Scientist: The target is a DUF4911 domain-containing protein from a Planctomycetota bacterium, or possibly one domain of it.

Its sequence is: MSHFIVTFDYDMKKEVMDALREVAGVAVTGMPQRNGTITVKTVTRNLDAETAAVHAMEDIFGVLDVKFIEK

The starting minibinder is: MEEEEDARELLREMERIFEEAAEFLERVAARARGISAREIRREFRDPFERIQRVVSIAAAESGDRELVERLRRMFRELKRPLFRLVREARNR

Structure prediction before any mutation:
Amino acid sequence: MSHFIVTFDYDMKKEVMDALREVAGVAVTGMPQRNGTITVKTVTRNLDAETAAVHAMEDIFGVLDVKFIEK
Amino acid sequence: MEEEEDARELLREMERIFEEAAEFLERVAARARGISAREIRREFRDPFERIQRVVSIAAAESGDRELVERLRRMFRELKRPLFRLVREARNR
């Protein structure tokens, strides 16, 4: 289980939040902040599944960055 | 060997695509004072989704994990100046 900060375009908050909720193995753990950040966690079986989840989050158009913070 | 040459060729092709996208960004930046943040996002959504698909296909076909991460980093670095333009337009 790993934690990440997702940086996103706040004007696209609804679209980004809807997309994050659809990423397999990802759970949103906090509220989106006005500075365009939100904390998520990954609950995946292995490193490959975690990598795929991170890539899926990065592929969301309004997402600017996905940064690992802790396990 | 053959895998090294294939990876090198893929990188050259991706560099050309990213250079064309950077030139497109510069053209949009020159106009950005006259268009809204919403219009800038609309202009870039389809081109960026096409590039993302190309990166995803290359990643699936290469099997080279380090190459995939490099390509994805290049794509993220391309996306960043777009959203800077969007933020600047919003703040006008």
């Amino acid at each position: 289980m790993s934690h990440f900060i997702v940086t996103f375009d706040y004007d696209m908050k609804k679209e980004v939040m809807d997309a994050l909720r659809e990423v397999a193995g990802v759970a949103v753990t906090g509220m989106p902040q006005r500075n365009g950040t939100i904390t998520v966690k990954t609950v995946t079986r292995n490193l490959d599944a975690e990598t795929a989840a991170v890539h899926a989050m990065e592929d969301i158009f309004g997402v600017l960055d996905v940064k690992f913070i802790e396990k | 060997m053959e895998e090294e040459e294939d990876a090198r060729e893929l990188l050259r092709e991706m560099e050309r695509i990213f250079e064309e996208a950077a030139e497109f960004l510069e053209r949009v930046a020159a106009r950005a004072r006259g268009i809204s943040a919403r219009e800038i996002r609309r202009e870039f959504r389809d081109p960026f989704e096409r590039i993302q698909r190309v990166v995803s296909i290359a990643a699936a076909e290469s099997g080279d994990r380090e190459l995939v991460e490099r390509l994805r980093r290049m794509f993220r670095e391309l996306k960043r100046p777009l959203f800077r333009l969007v933020r600047e337009a919003r703040n006008r």

Where does it sit?

Colleague: Binder helices 2 and 3 cover a site combining the target's acidic D9, D11, E15, E58 and D59 with H55 and the hydrophobic M12, F61 and L64. All structures and outcomes here are model predictions, untested by experiment.

Scientist: Each trial is compared with the parent, the best design so far. We begin with P47Y+R90K. The binder's P47, in helix 2, has no steady target contact, while R90, in helix 3, forms salt bridges with the target's D9 and D11.

Colleague: The pair is predicted to be advantageous and is carried forward. K90 keeps the D11 bridge, Y47 stays off the target, and binder R41 and F44 now rest against target F61. Removing proline may steady the helix, but neither change can be credited alone.

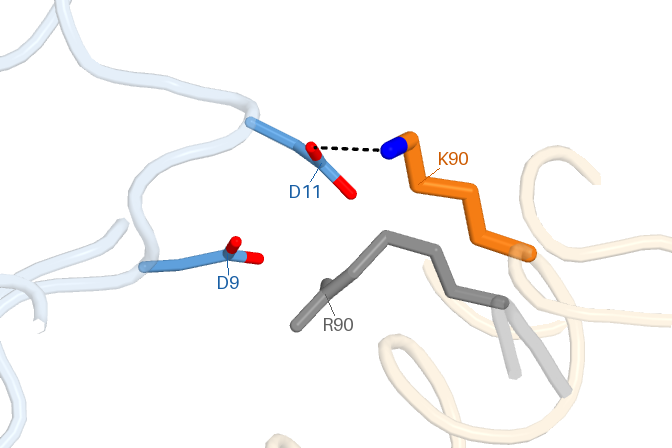
R90K beside target D9 and D11, with the old side chain gray, the new one orange and target residues blue. Throughout, dashed lines are the polar contacts of just the one model drawn; the text follows the consensus of the predictions, so the two can differ.

Scientist: What about S56R? The binder's S56, in helix 2, makes no lasting contact with the target.

Colleague: It is predicted to be tolerated, with no gain, so the parent stays. Arginine finds no steady partner either.

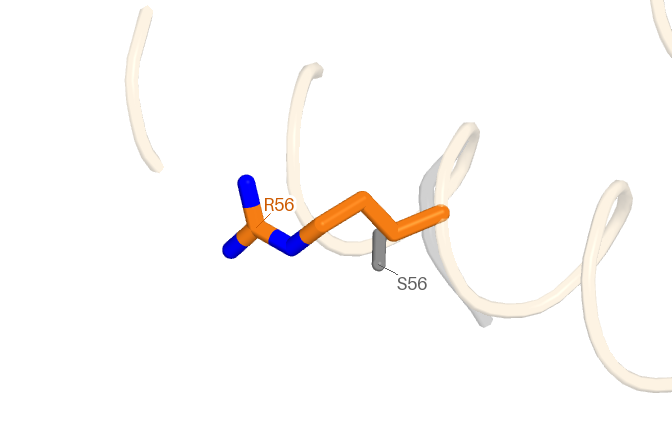
S56R, with no target residue near enough to draw.

Scientist: Next is F44Y+R72F. Binder F44 lies against target F61, and R72, in helix 3, touches target H55 and bridges to E58 and D59.

Colleague: This is predicted to be severely damaging, and no reliable placement of the binder emerges. Phenylalanine cannot pair with those acids, a plausible cause, though the tyrosine may contribute.

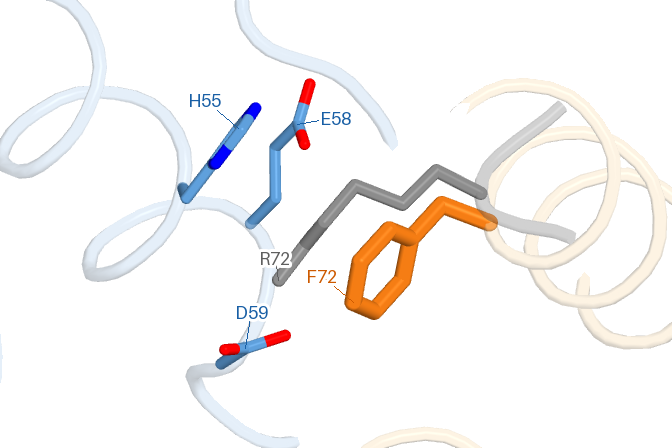
R72F overlaid on the parent's pose, with target H55, E58 and D59.

Scientist: And F48H? This helix 2 phenylalanine packs against target D59, I60 and F61.

Colleague: Predicted to be advantageous, it enters the parent. H48 still touches D59 and F61, and adds a hydrogen bond to the D59 backbone. Histidine probably suits this spot by keeping a flat ring while offering a polar group.

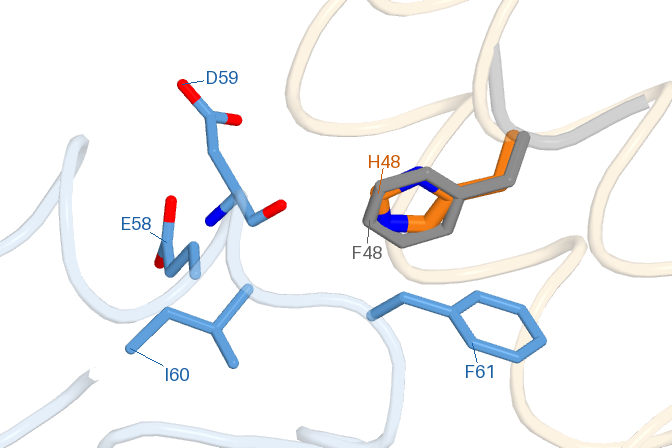
F48H among target E58, D59, I60 and F61.

Scientist: How does S56R fare on this parent, where the serine still lacks a target partner?

Colleague: The prediction is again neutral, and it is not kept. R56 engages nothing steadily, suggesting that added positive charge does little unless it reaches an acid.

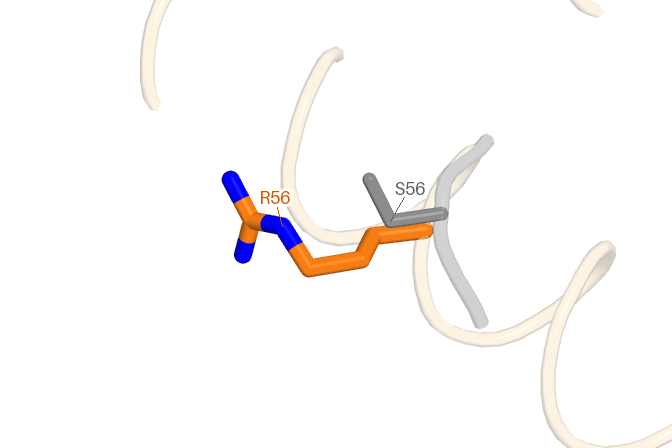
S56R, with no target residue within drawing range.

Scientist: Now R41K+K79R. Binder R41, in helix 2, bridges to target D9 and D11 and touches M12 and F61. K79, in helix 3, hydrogen-bonds to the backbone of target E58 and V63 and lies against L64.

Colleague: Together they are predicted to be damaging, so the parent stands. K41 retains D9 and F61 but loses D11 and M12. R79 trades the backbone bonds for a salt bridge with D59. Both changes conserve charge, so shape seems to matter, although either could be responsible.

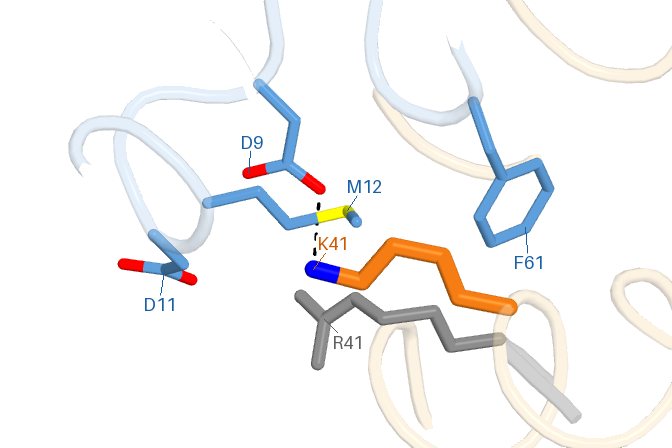
R41K with target D9, D11, M12 and F61.

Scientist: What of R73S? The binder's R73 is in helix 3, without a steady target contact.

Colleague: That is predicted to be tolerated, but no better, and is left behind. Serine makes no contact either, and binder F44 loses touch with target F61. This arginine appears dispensable.

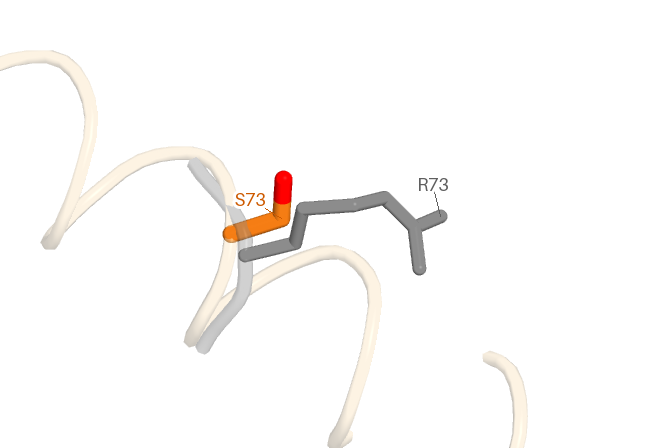
R73S, with no target residue close enough to show.

Scientist: Then K79A, at the binder lysine that bonds to the backbone of target E58 and V63?

Colleague: The change is predicted to be highly damaging, leaving the binder's position uncertain. Lysine's ammonium group can donate hydrogen bonds to several backbone carbonyls at once. Alanine cannot, so an anchor is probably lost.

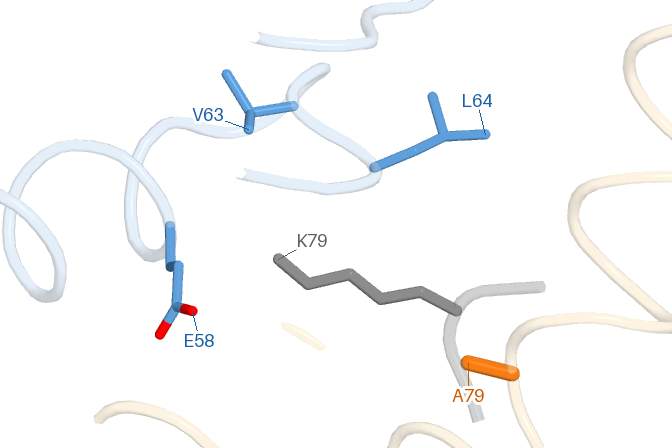
K79A superposed on the parent's pose, with target E58, V63 and L64.

Scientist: Consider R45A. In this parent, the helix 2 arginine packs against target F61.

Colleague: It too is predicted to be very damaging. A45 only grazes F61, and binder H48 loses its packing against target D59. Arginine's long side chain likely covers the ring in a way a short one cannot.

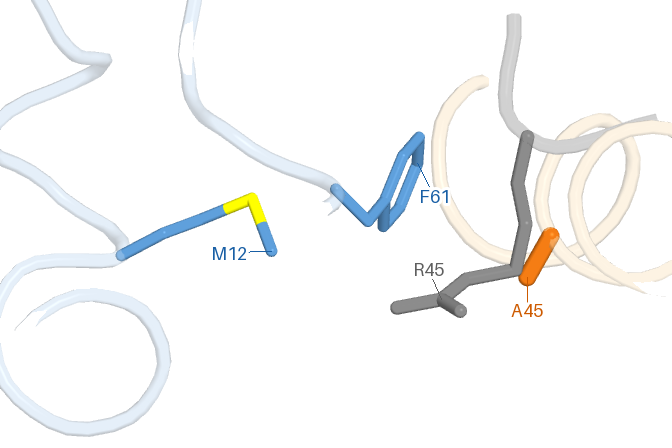
R45A near target M12 and F61.

Scientist: What does K79F do? Besides bonding to the target's backbone, the lysine touches its L64.

Colleague: The predictions make it strongly damaging, with no dependable arrangement of the complex. Phenylalanine has bulk but no hydrogen-bond donor in its side chain, so filling space seems insufficient.

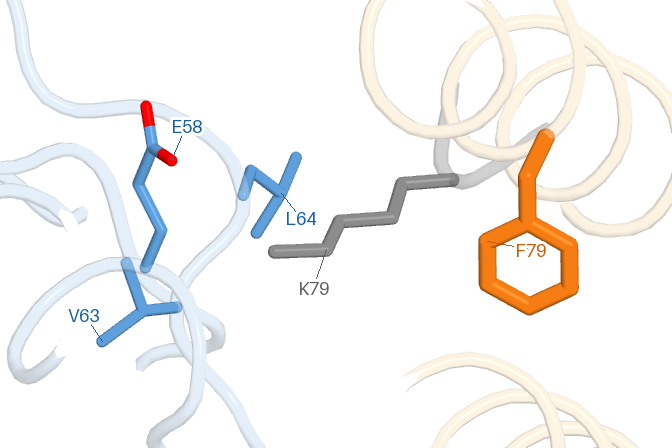
K79F laid onto the parent's pose, beside target E58, V63 and L64.

Scientist: Next comes Q52V. Binder Q52, in helix 2, hydrogen-bonds to the backbone of target D59.

Colleague: This one is predicted to be strongly advantageous and joins the parent. V52 packs against D59, and binder F83 gains contact with target F8, while F44 and H48 give up some packing. A compact, less flexible side chain may seat the helix better, though the contacts don't fully explain so large a gain.

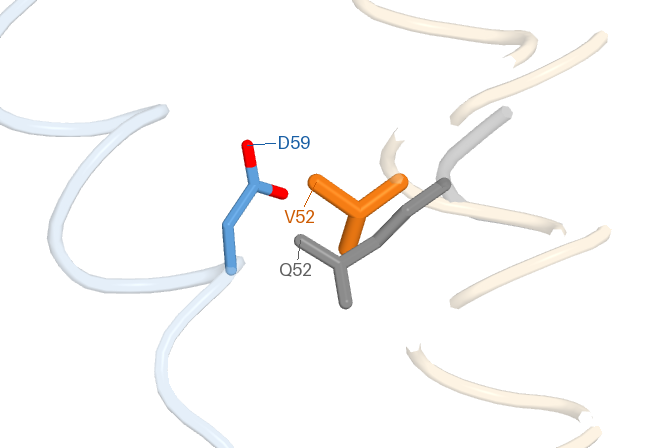
Q52V next to target D59.

Scientist: And F44V+F75A? Binder F44 now just brushes target F61, and F75, in helix 3, lightly touches target E58 and D59.

Colleague: The combination is predicted to be heavily damaging. The binder shifts: V44 packs against F61, A75 has no steady contact, R41 swaps target D9 for E15, and H48 loses its backbone bond. One or both rings may support the binder's own helix packing, but their effects can't be separated.

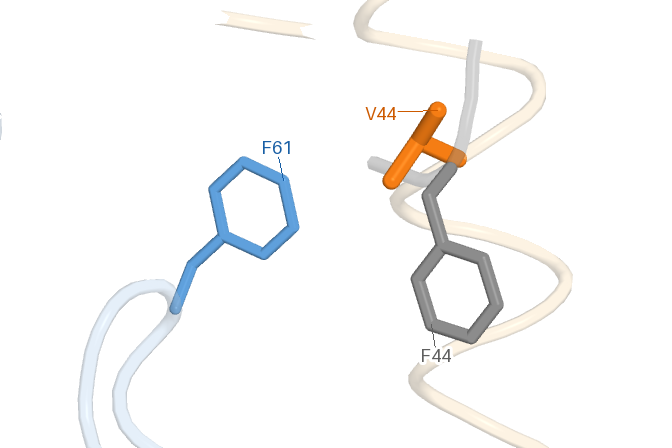
F44V beside target F61.

Scientist: How about R45V+F83L? Binder R45 now bridges to target E15 as well as covering F61. F83, in helix 3, lies against target F8, D9, G62, V63 and L64.

Colleague: Severely damaging, the predictions say, and no trustworthy complex forms. Valine, like alanine, lacks arginine's reach and charge, which might be enough. Leucine may also fill the F83 site poorly, but that change is never tried alone.

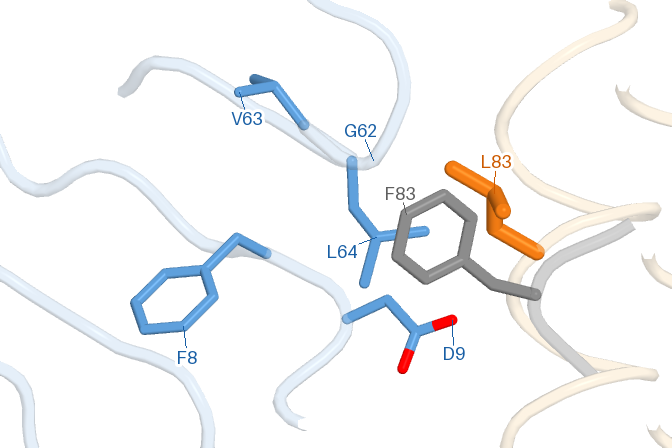
F83L with target F8, D9, G62, V63 and L64.

Scientist: Now K79T, putting a small polar residue in place of the lysine bonded to target E58 and V63.

Colleague: It is predicted to be very damaging. T79 has no steady target contact, and binder R72 loses its hydrogen bond to H55 and its bridge to E58. Given the arginine, alanine and phenylalanine variants, this position seems to need both lysine's length and its compact charged tip.

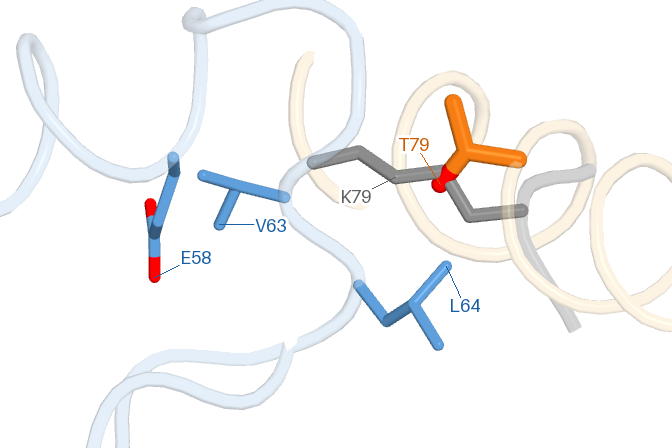
K79T near target E58, V63 and L64.

Scientist: What happens with I51L? Binder I51, in helix 2, has no lasting target contact.

Colleague: The swap is predicted to be highly damaging. L51 also stays off the target, and binder R72 loses its hydrogen bond to target H55, while F44 and H48 regain some packing. The contacts hardly explain this; altered packing within the binder is one possibility.

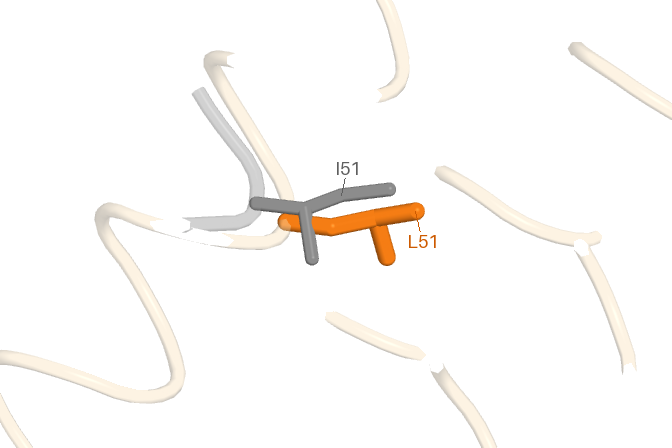
I51L, with no target residue near enough to appear.

Scientist: And L82H? In this parent, the helix 3 leucine has no steady contact with the target.

Colleague: The change is predicted to be advantageous and is kept. H82 skims target F61, binder R41 gains packing against target D11, and F83 loses G62 and V63. A polar ring may suit the interface's edge, but such light contact leaves the reason unclear.

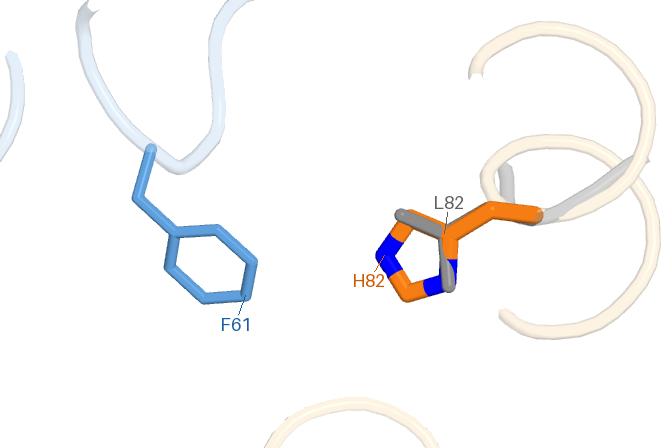
L82H alongside target F61.

Scientist: What about R72K? Binder R72 packs against and hydrogen-bonds to target H55, and bridges to E58 and D59.

Colleague: It is predicted to be strongly damaging, so the parent remains. K72 still touches H55 and pairs with E58, but the H55 hydrogen bond and D59 bridge disappear, as does binder R76's bridge to E58. Arginine's broad guanidinium group can probably serve these partners together, as neither lysine nor phenylalanine can.

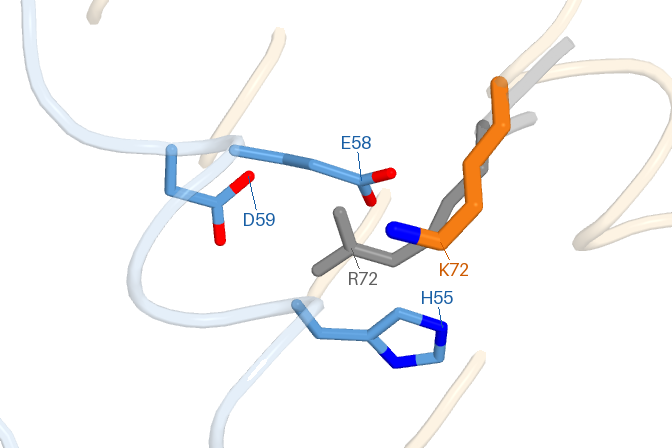
R72K with target H55, E58 and D59.

Scientist: Which design comes out best overall?

Colleague: The one carrying P47Y+F48H+Q52V+L82H+R90K. It is predicted to be far better than the start, with a confidently modelled interface.

Its sequence is: MEEEEDARELLREMERIFEEAAEFLERVAARARGISAREIRREFRDYHERIVRVVSIAAAESGDRELVERLRRMFRELKRPHFRLVREAKNR

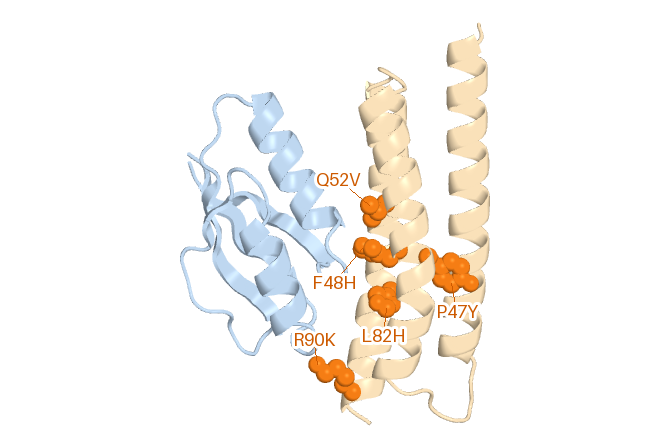
The whole final complex, with the target pale blue, the binder pale orange and side chains that differ from the start as orange spheres.

Scientist: So what does this target want from a binder?

Colleague: The predictions favor positive side chains of particular shapes: lysine at binder position 79 for the backbone of target E58 and V63, arginine at 72 for H55, E58 and D59, and arginine at 45 for E15 and F61. Binder R41 and K90 meet the acids around target D9 and D11, R76 pairs with E58, and F83 covers F8 and L64, though none of these is changed alone.

Near target D59, they favor histidine at binder position 48 for a backbone hydrogen bond and valine at 52 for close packing. They also prefer histidine at 82 and isoleucine at 51, for less evident reasons, and support Y47 only together with K90.

They argue against shortening binder residues 45 or 79, treating lysine and arginine as interchangeable, or shrinking F44 and F75 together. Adding charge at 56 or removing it at 73, where neither residue reaches the target steadily, makes little predicted difference.